User: The target is a carrier domain-containing protein from Alkalilimnicola ehrlichii: MYVAPRNPTEERIAALWQELLNVEKVGVYDNFFQVGGNSLIASRLLYRIHDVFEVELPLSQLFEATTVAAIAEMVEEQILREVDALSEHEAEALVD

The starting binder is this nanobody: QVQLVESGGRLVQTGGSLRLSCAASGDTSGRIAMGWFRQAPGKEREFVAAIIVSSGSTYYADSVAGRFTISRDNAKNTVALQMNSLKPEDTAIYYCAAAALDSSGKLARYWGQGTQVTVSS

Folding the sequences together gives this model.
């Protein structure tokens, strides 16, 4: 059953899947490997996730979390864990 | 272009309670997470608590787990930090933070100016 992206994280990750898999539509519970994914495309996805969200996900966790919904949850959790890396320069610039 | 404004910081006694609030304004449509950090004099800024905007999932530093509760009011674009059983080591400037996708689809992070919390013995 198709479930459309429900939040900004899922929307952005679904868009990455559409680009990498060259598909028109991605449901948040679609299995990455059943809709054309493989280990090479998975590596490209992790690179794009790092580029977009500035988080690093281990490749091993991607094989455990194979849906847009699961990946989005991991990305969101990692964003929180890596907020410590924000610099005071970035914070000061953003409040101005 | 997200602005964050904290409020509620004040002097309280050890064992007391305090509620901080943070209001987000501007372009808030891409918000993913909001949270709190704190910085005590002479120490590095440390994570306190965060909440995922869409799911309401919460995360806490070990030092505050069980004493602090973060919550979100979806209608008002605000988050709150309920601080109970306060200790002198909780004394710090508390900063609200947000992570949001900007118009280019890339994550940006935003900070408030901070609110002072002082816990006296």
């Amino acid at each position: 059953m198709y479930v459309a992206p429900r939040n900004p994280t899922e929307e952005r990750i679904a868009a990455l899947w559409q680009e990498l898999l060259n598909v028109e539509k991605v449901g948040v519970y679609d299995n990455f490997f059943q809709v054309g994914g493989n280990s090479l495309i998975a590596s490209r996805l992790l690179y794009r996730i790092h580029d977009v969200f500035e988080v690093e996900l281990p490749l091993s966790q991607l094989f455990e979390a194979t849906t847009v919904a699961a990946i989005a949850e991991m990305v969101e959790e990692q964003i929180l864990r890596e907020v410590d890396a924000l610099s005071e320069h970035e914070a000061e610039a953003l409040v101005d | 272009q997200v602005q964050l404004v904290e409020s509620g910081g004040r002097l309280v006694q050890t064992g007391g309670s305090l509620r901080l609030s943070c209001a987000a304004s501007g372009d808030t449509s891409g918000r993913i997470a909001m949270g709190w950090f704190r910085q005590a004099p002479g120490k590095e800024r440390e994570f306190v608590a965060a909440i995922i905007v869409s799911s309401g999932s919460t995360y806490y530093a070990d030092s505050v787990a069980g004493r602090f509760t973060i919550s979100r009011d979806n209608a008002k674009n605000t988050v709150a930090l309920q601080m109970n059983s306060l200790k002198p080591e909780d004394t710090a400037i508390y900063y609200c933070a947000a992570a949001a996708l900007d118009s280019s689809g890339k994550l940006a992070r935003y900070w408030g100016q901070g609110t002072q919390v002082t816990v006296s013995s």

How does it sit?

Model: Numbering each chain sequentially, the binder's I32, L101 and L107 gather around target F53, while its I52 and Y59 rest on L80 in a target helix. Framework F37 and F47 cover target V83 and D84, and binder R109 forms a salt bridge with target E54. All structures and binding effects here are computed, not measured.

User: The first round tries A50->L and L101->R. Binder A50 grazes target L80, and L101 packs against target P8, R12 and F53. What happens?

Model: The variant is predicted to bind far worse, with no reliable pose. Arginine may put an unwelcome positive charge beside target R12, though crowding at binder position 50 could also contribute.

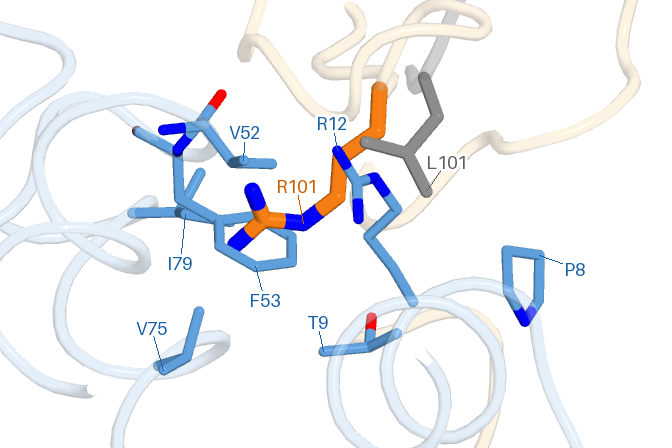
L101->R on the earlier pose near target P8, R12 and F53, with the old side chain gray, the new orange and target residues blue. These views use one predicted model apiece and draw its polar contacts as dashes; some don't hold up in repeat predictions, and the text doesn't count them.

User: What about A33->Y, where the alanine just brushes target L80?

Model: It is predicted to be tolerated. The ring packs against target I79 and L80, while binder R109 leaves target L86. With no net gain, the starting design remains the current lead.

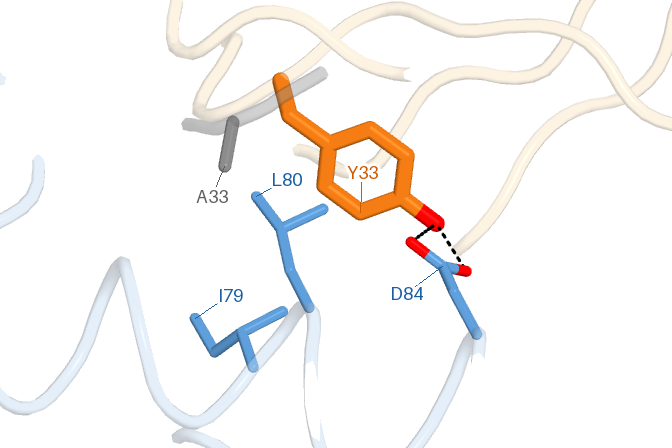
A33->Y with target I79, L80 and D84.

User: Next come I52->N and L107->M. I52 lies against target E76 and L80; L107 touches target F53 and I79 and makes a backbone hydrogen bond with target V52.

Model: Predicted affinity falls. Methionine keeps the leucine's contacts, while asparagine hydrogen-bonds to target E76 but loses L80. That trade may be unfavorable, although neither change is isolated.

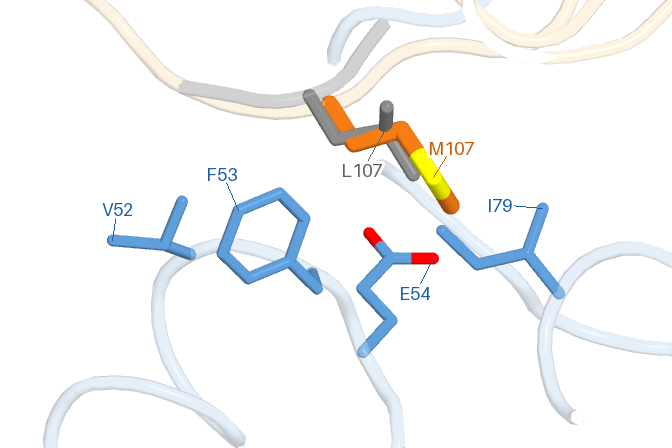
L107->M with target V52, F53 and I79.

User: And R31->F, I32->Y, A50->M and R109->L? R31 and A50 skim target P8 and L80 respectively, I32 contacts target F53, E76 and I79, and R109 meets target E54 and L86.

Model: The set is predicted to be severely damaging, and no dependable pose emerges. Added bulk at binder positions 32 and 50 could obstruct docking, but the cause is unresolved.

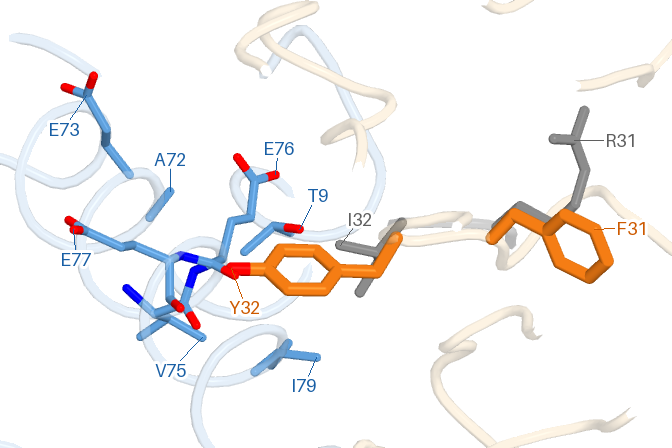
I32->Y and R31->F on the earlier pose, near target T9, E76 and I79.

User: How about G30->D, A50->E, L101->Y and L107->G? G30 and A50 lightly touch target P8 and L80, and both leucines contact target F53.

Model: This is predicted to bind worse. In a shifted pose, binder D30 packs on target P8 and Y101 hydrogen-bonds to target T9. However, E50 approaches the like charge of target D84, and G107 loses target F53 and the backbone bond. Repulsion and lost packing are both plausible costs.

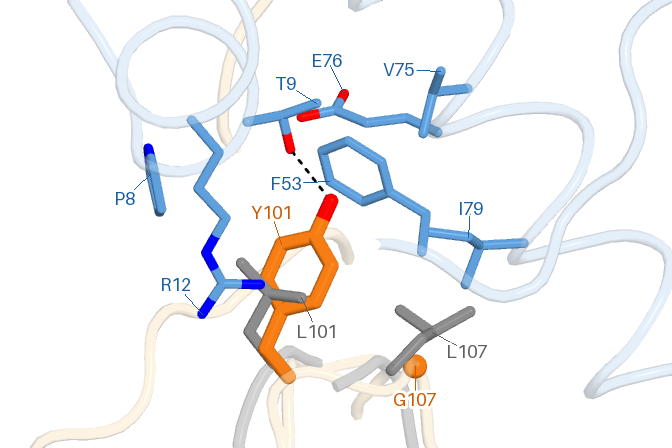
L101->Y and L107->G with target T9, F53 and I79.

User: What of I32->R and S54->H? I32 sits against target F53, E76 and I79, and S54 against target N7.

Model: Predicted affinity falls steeply, leaving no trustworthy pose. A charge may suit the largely hydrophobic surroundings of binder position 32 poorly, or histidine may crowd its site.

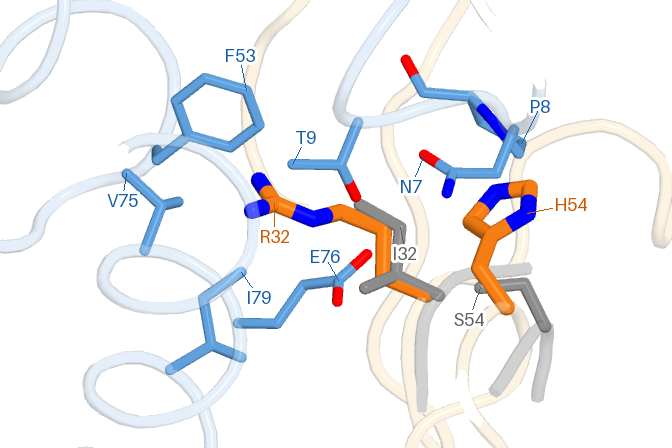
I32->R and S54->H on the earlier pose, near target N7, F53 and I79.

User: Now G30->S, A33->V, S57->G and S103->E. G30 and A33 graze target P8 and L80, and neither serine has a lasting contact.

Model: Predicted binding is about the same. Binder V33 picks up target I79 as binder I32 releases it, so packing seems merely redistributed. The other new residues touch little or nothing.

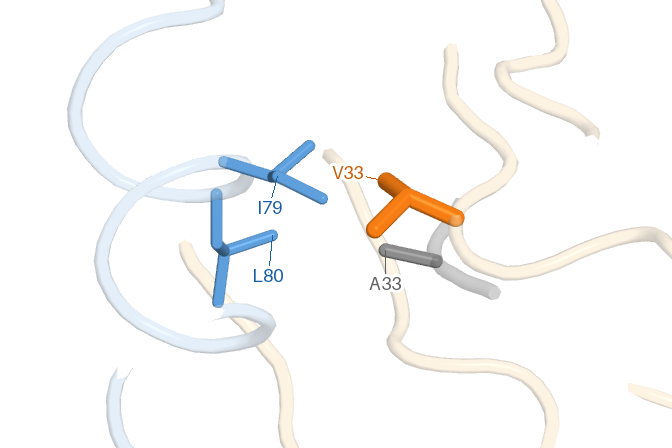
A33->V with target I79 and L80.

User: What does L101->Y do alone, replacing the leucine against target P8, R12 and F53?

Model: It is predicted to be damaging. Tyrosine hydrogen-bonds to target T9 but loses F53, the pose moves, and binder L107 loses its backbone bond to target V52. Leucine probably fits this spot better than the larger ring.

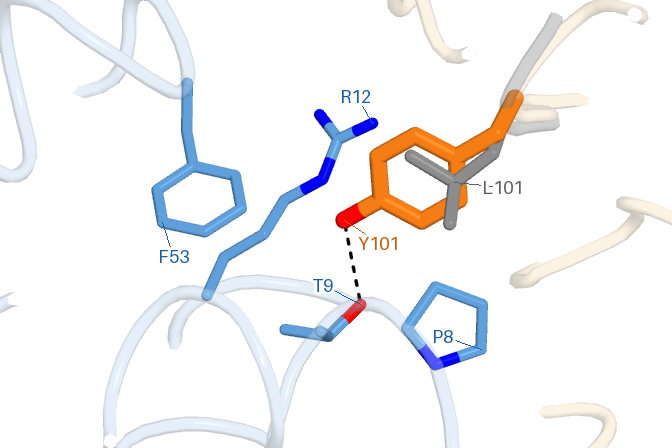
L101->Y with target P8, T9, R12 and F53, the old binder laid onto the new pose.

User: And I52->V with Y110->W? I52 touches target E76 and L80, while Y110 has no persistent partner.

Model: The pair is predicted to be tolerated. Valine keeps only target E76, and tryptophan stays unengaged. As the pose shifts, binder F37 takes up target L80, perhaps compensating.

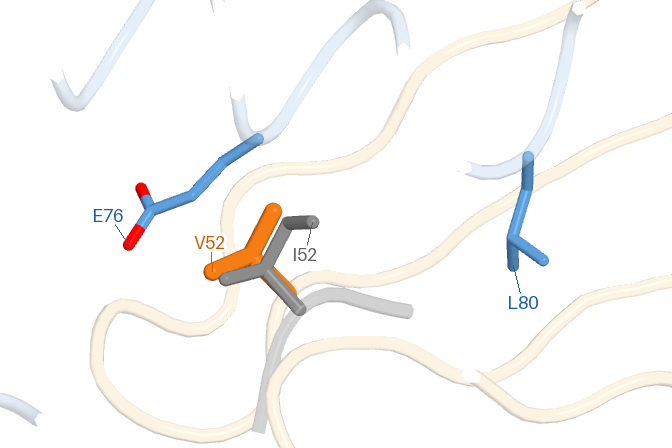
I52->V with target E76 and L80.

User: Next are S29->P, S54->T, L107->H and R109->K. The serines lie by target P8 and N7, L107 contacts target V52, F53 and I79, and R109 pairs with target E54.

Model: The variant is predicted to bind much worse, and its placement is uncertain. Polar histidine may be a poor substitute on the hydrophobic patch, but any of these changes could contribute.

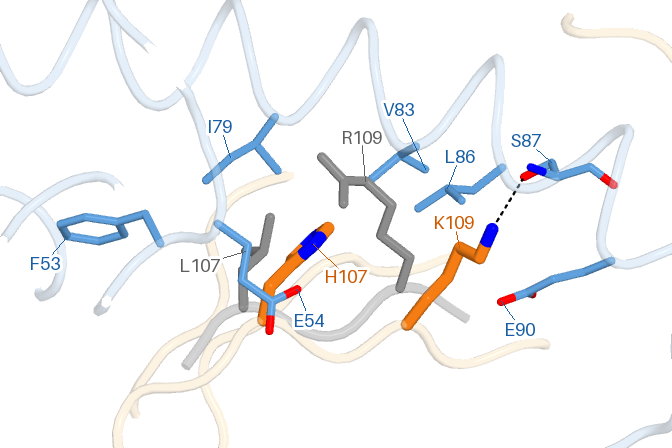
R109->K and L107->H on the earlier pose, near target F53, E54 and I79.

User: What about Y110->I, where the tyrosine makes no stable contact?

Model: Predicted affinity holds level. Isoleucine also stays clear of the target, which probably explains the indifference.

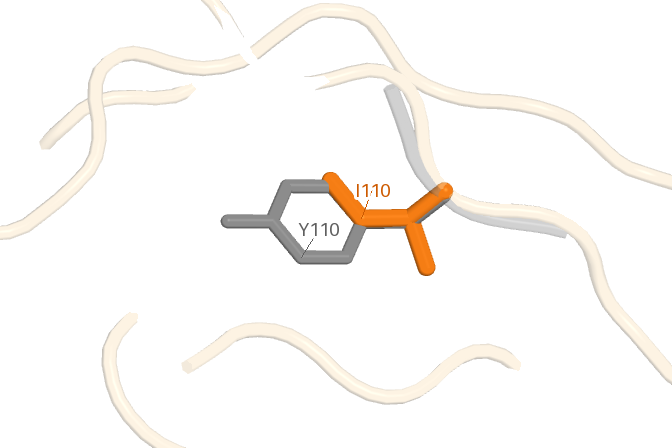
Y110->I, the old binder laid onto the new pose, with no target residue close enough to draw.

User: And A99->L? The alanine only skims target I79.

Model: It is predicted to be tolerated. Leucine brushes target I79 and L86, while binder R109 loses its salt bridge to target E54, suggesting that this bridge is dispensable.

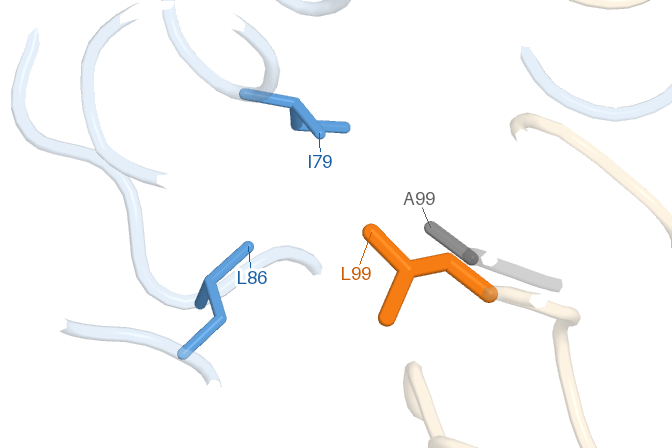
A99->L with target I79 and L86.

User: What happens with M34->S, where the methionine has no consistent target contact?

Model: It is predicted to bind better and becomes the current lead. Serine only grazes target L80, but binder F37 and F47 now pack there in place of I52 and Y59. The effect may be indirect, through how the nanobody seats itself; the contacts do not clearly explain it.

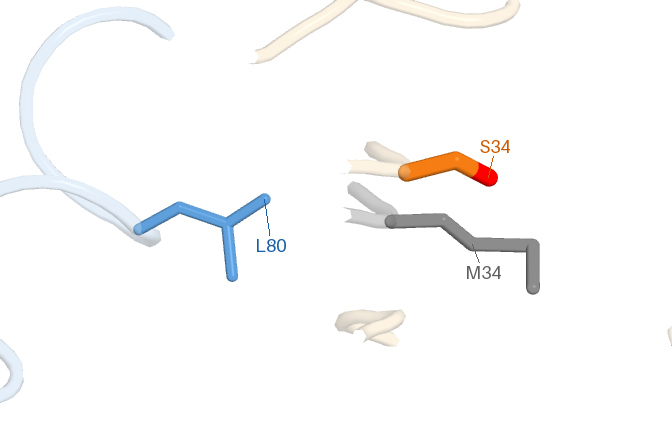
M34->S with target L80.

User: Then I52->R and R109->W? In the current lead, I52 touches target E76, while R109 bridges to target E54 and E90 and hydrogen-bonds to the target's I79 backbone.

Model: Predicted affinity rises, and both changes carry forward. In a shifted pose, binder R52 forms salt bridges with target E73, E76 and E77 and packs against L80, while W109 rests on target L86. Matching that acidic helix face is the likeliest benefit, though the changes come together.

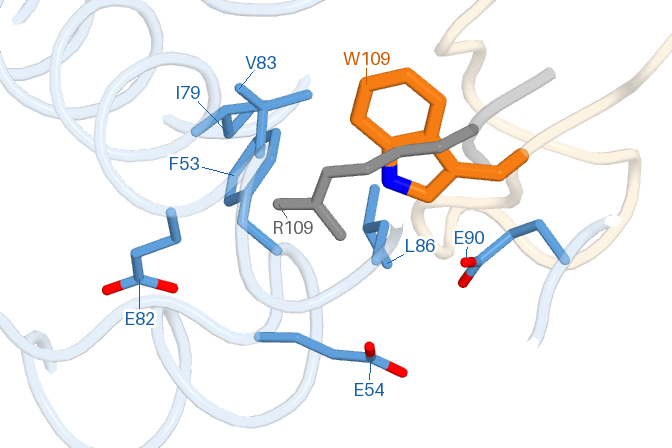
R109->W with target E54, L86 and E90.

User: How about S29->Y, G30->S, R52->I and W109->R? S29 and G30 brush target P8, R52 engages the target's glutamates, and W109 touches target L86.

Model: The combination is predicted to be strongly damaging. Binder Y29 gains target N7, P8 and E11, and R109 recovers target E54, but I52 cannot form the arginine's salt bridges. Their loss probably outweighs the additions.

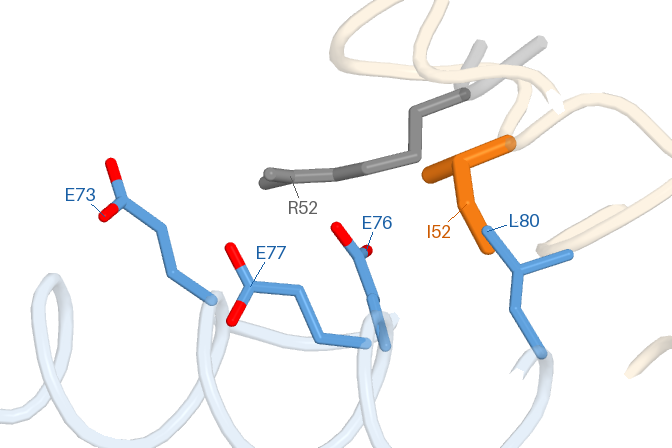
R52->I with target E73, E76, E77 and L80.

User: And G30->S, A33->V, A99->L and W109->R? G30 and A33 graze target P8 and L80, A99 has no steady partner, and W109 lies on target L86.

Model: This set is predicted to be advantageous and becomes the current lead. The pose adjusts, with binder V33 packing against target I79 and L80, and L99 against target V83; S30 and R109 make only light contact. Fuller hydrophobic packing may explain the gain, although V33 and L99 brought none in the earlier background. Since G30->S and W109->R appear here too, they seem unlikely to explain the previous round's drop.

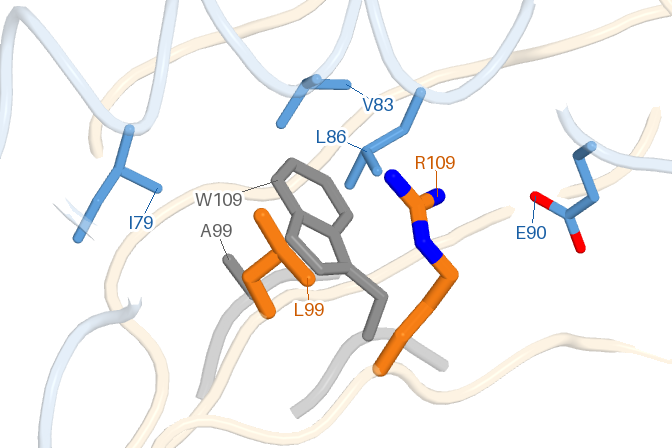
W109->R and A99->L with target V83, L86 and E90.

User: What about K106->R? The lysine lightly touches target D51 and V52.

Model: Predicted affinity is essentially unchanged, so lysine stays. Arginine adds a salt bridge to target D51 and a hydrogen bond to its backbone, but such pairings may yield little where water competes for them.

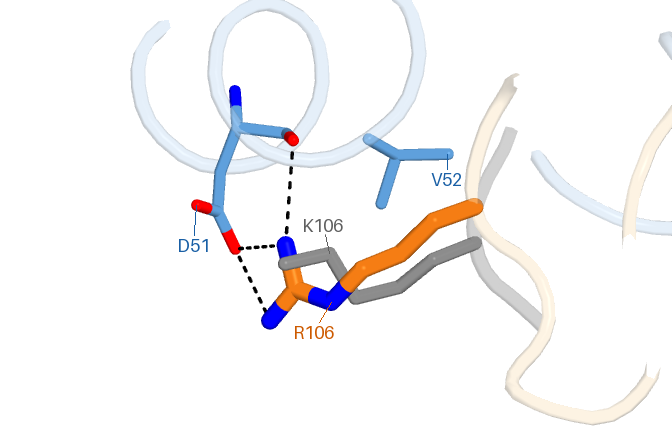
K106->R with target D51 and V52.

User: And R52->K, where the arginine bridges to target E73, E76 and E77?

Model: It is predicted to bind far worse. Lysine keeps the bridges to target E73 and E77 but loses the one to E76, and binder S54 also loses its hydrogen bond there. Charge alone seems insufficient: arginine's broad, flat end probably spans this cluster better.

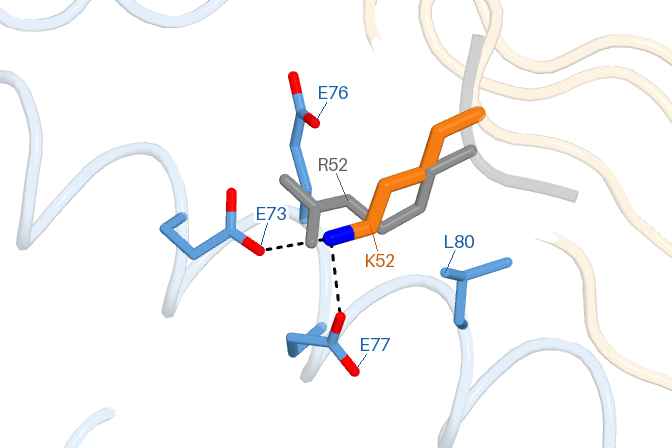
R52->K with target E73, E76, E77 and L80.

User: What of L107->R? The leucine packs against target F53 and I79 and bonds to the target's V52 backbone.

Model: Predicted affinity falls sharply. Arginine keeps the backbone bond and F53 and adds a salt bridge to target E82, but gives up I79. The pose shifts, and binder I32 and V33 lose hydrophobic contacts too. The new polar bonds apparently cannot replace that packing.

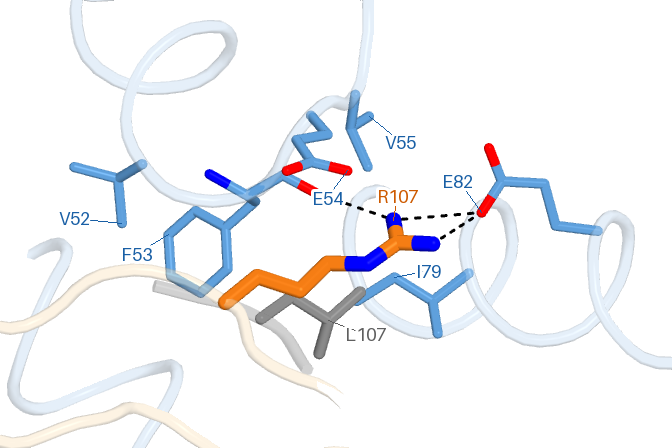
L107->R with target F53, I79 and E82.

User: Which design is best overall?

Model: The one carrying G30->S, A33->V, M34->S, I52->R and A99->L, with R109 restored. It has a confidently modelled interface and is predicted to bind far better than the start: QVQLVESGGRLVQTGGSLRLSCAASGDTSSRIVSGWFRQAPGKEREFVAAIRVSSGSTYYADSVAGRFTISRDNAKNTVALQMNSLKPEDTAIYYCAALALDSSGKLARYWGQGTQVTVSS

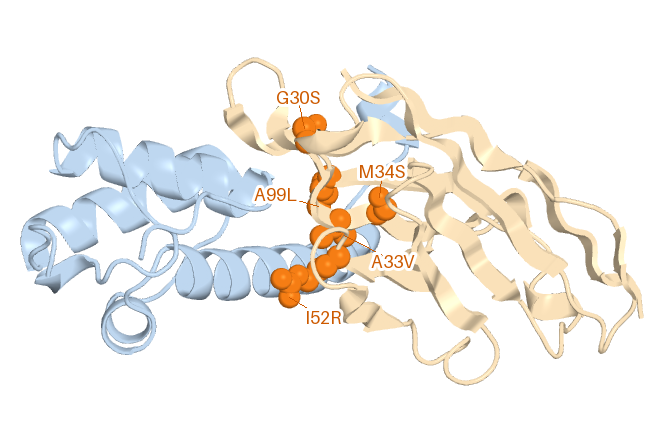
The final complex, with the target pale blue, the binder pale orange and side chains that differ from the start as orange spheres.

User: So what does this target want from a binder?

Model: The predictions favor arginine at binder position 52, facing target E73, E76 and E77, with S54 and S57 supplying neighboring hydrogen bonds. They also favor aliphatic side chains around target F53, namely binder I32, L101 and L107, with the backbone bond to target V52 intact. Binder V33, F37, F47, Y59 and L99 cover the hydrophobic stretch of target I79, L80 and V83. Serine is preferred to methionine at binder position 34, while positions 106, 109 and 110 appear more permissive.

On the binder, the predictions argue against lysine at 52, tyrosine at 101 and arginine at 107. Larger or charged residues at 32 and 50 also look risky, though they appear only alongside other changes. Extra polar bonds are not expected to help when they cost the central hydrophobic packing.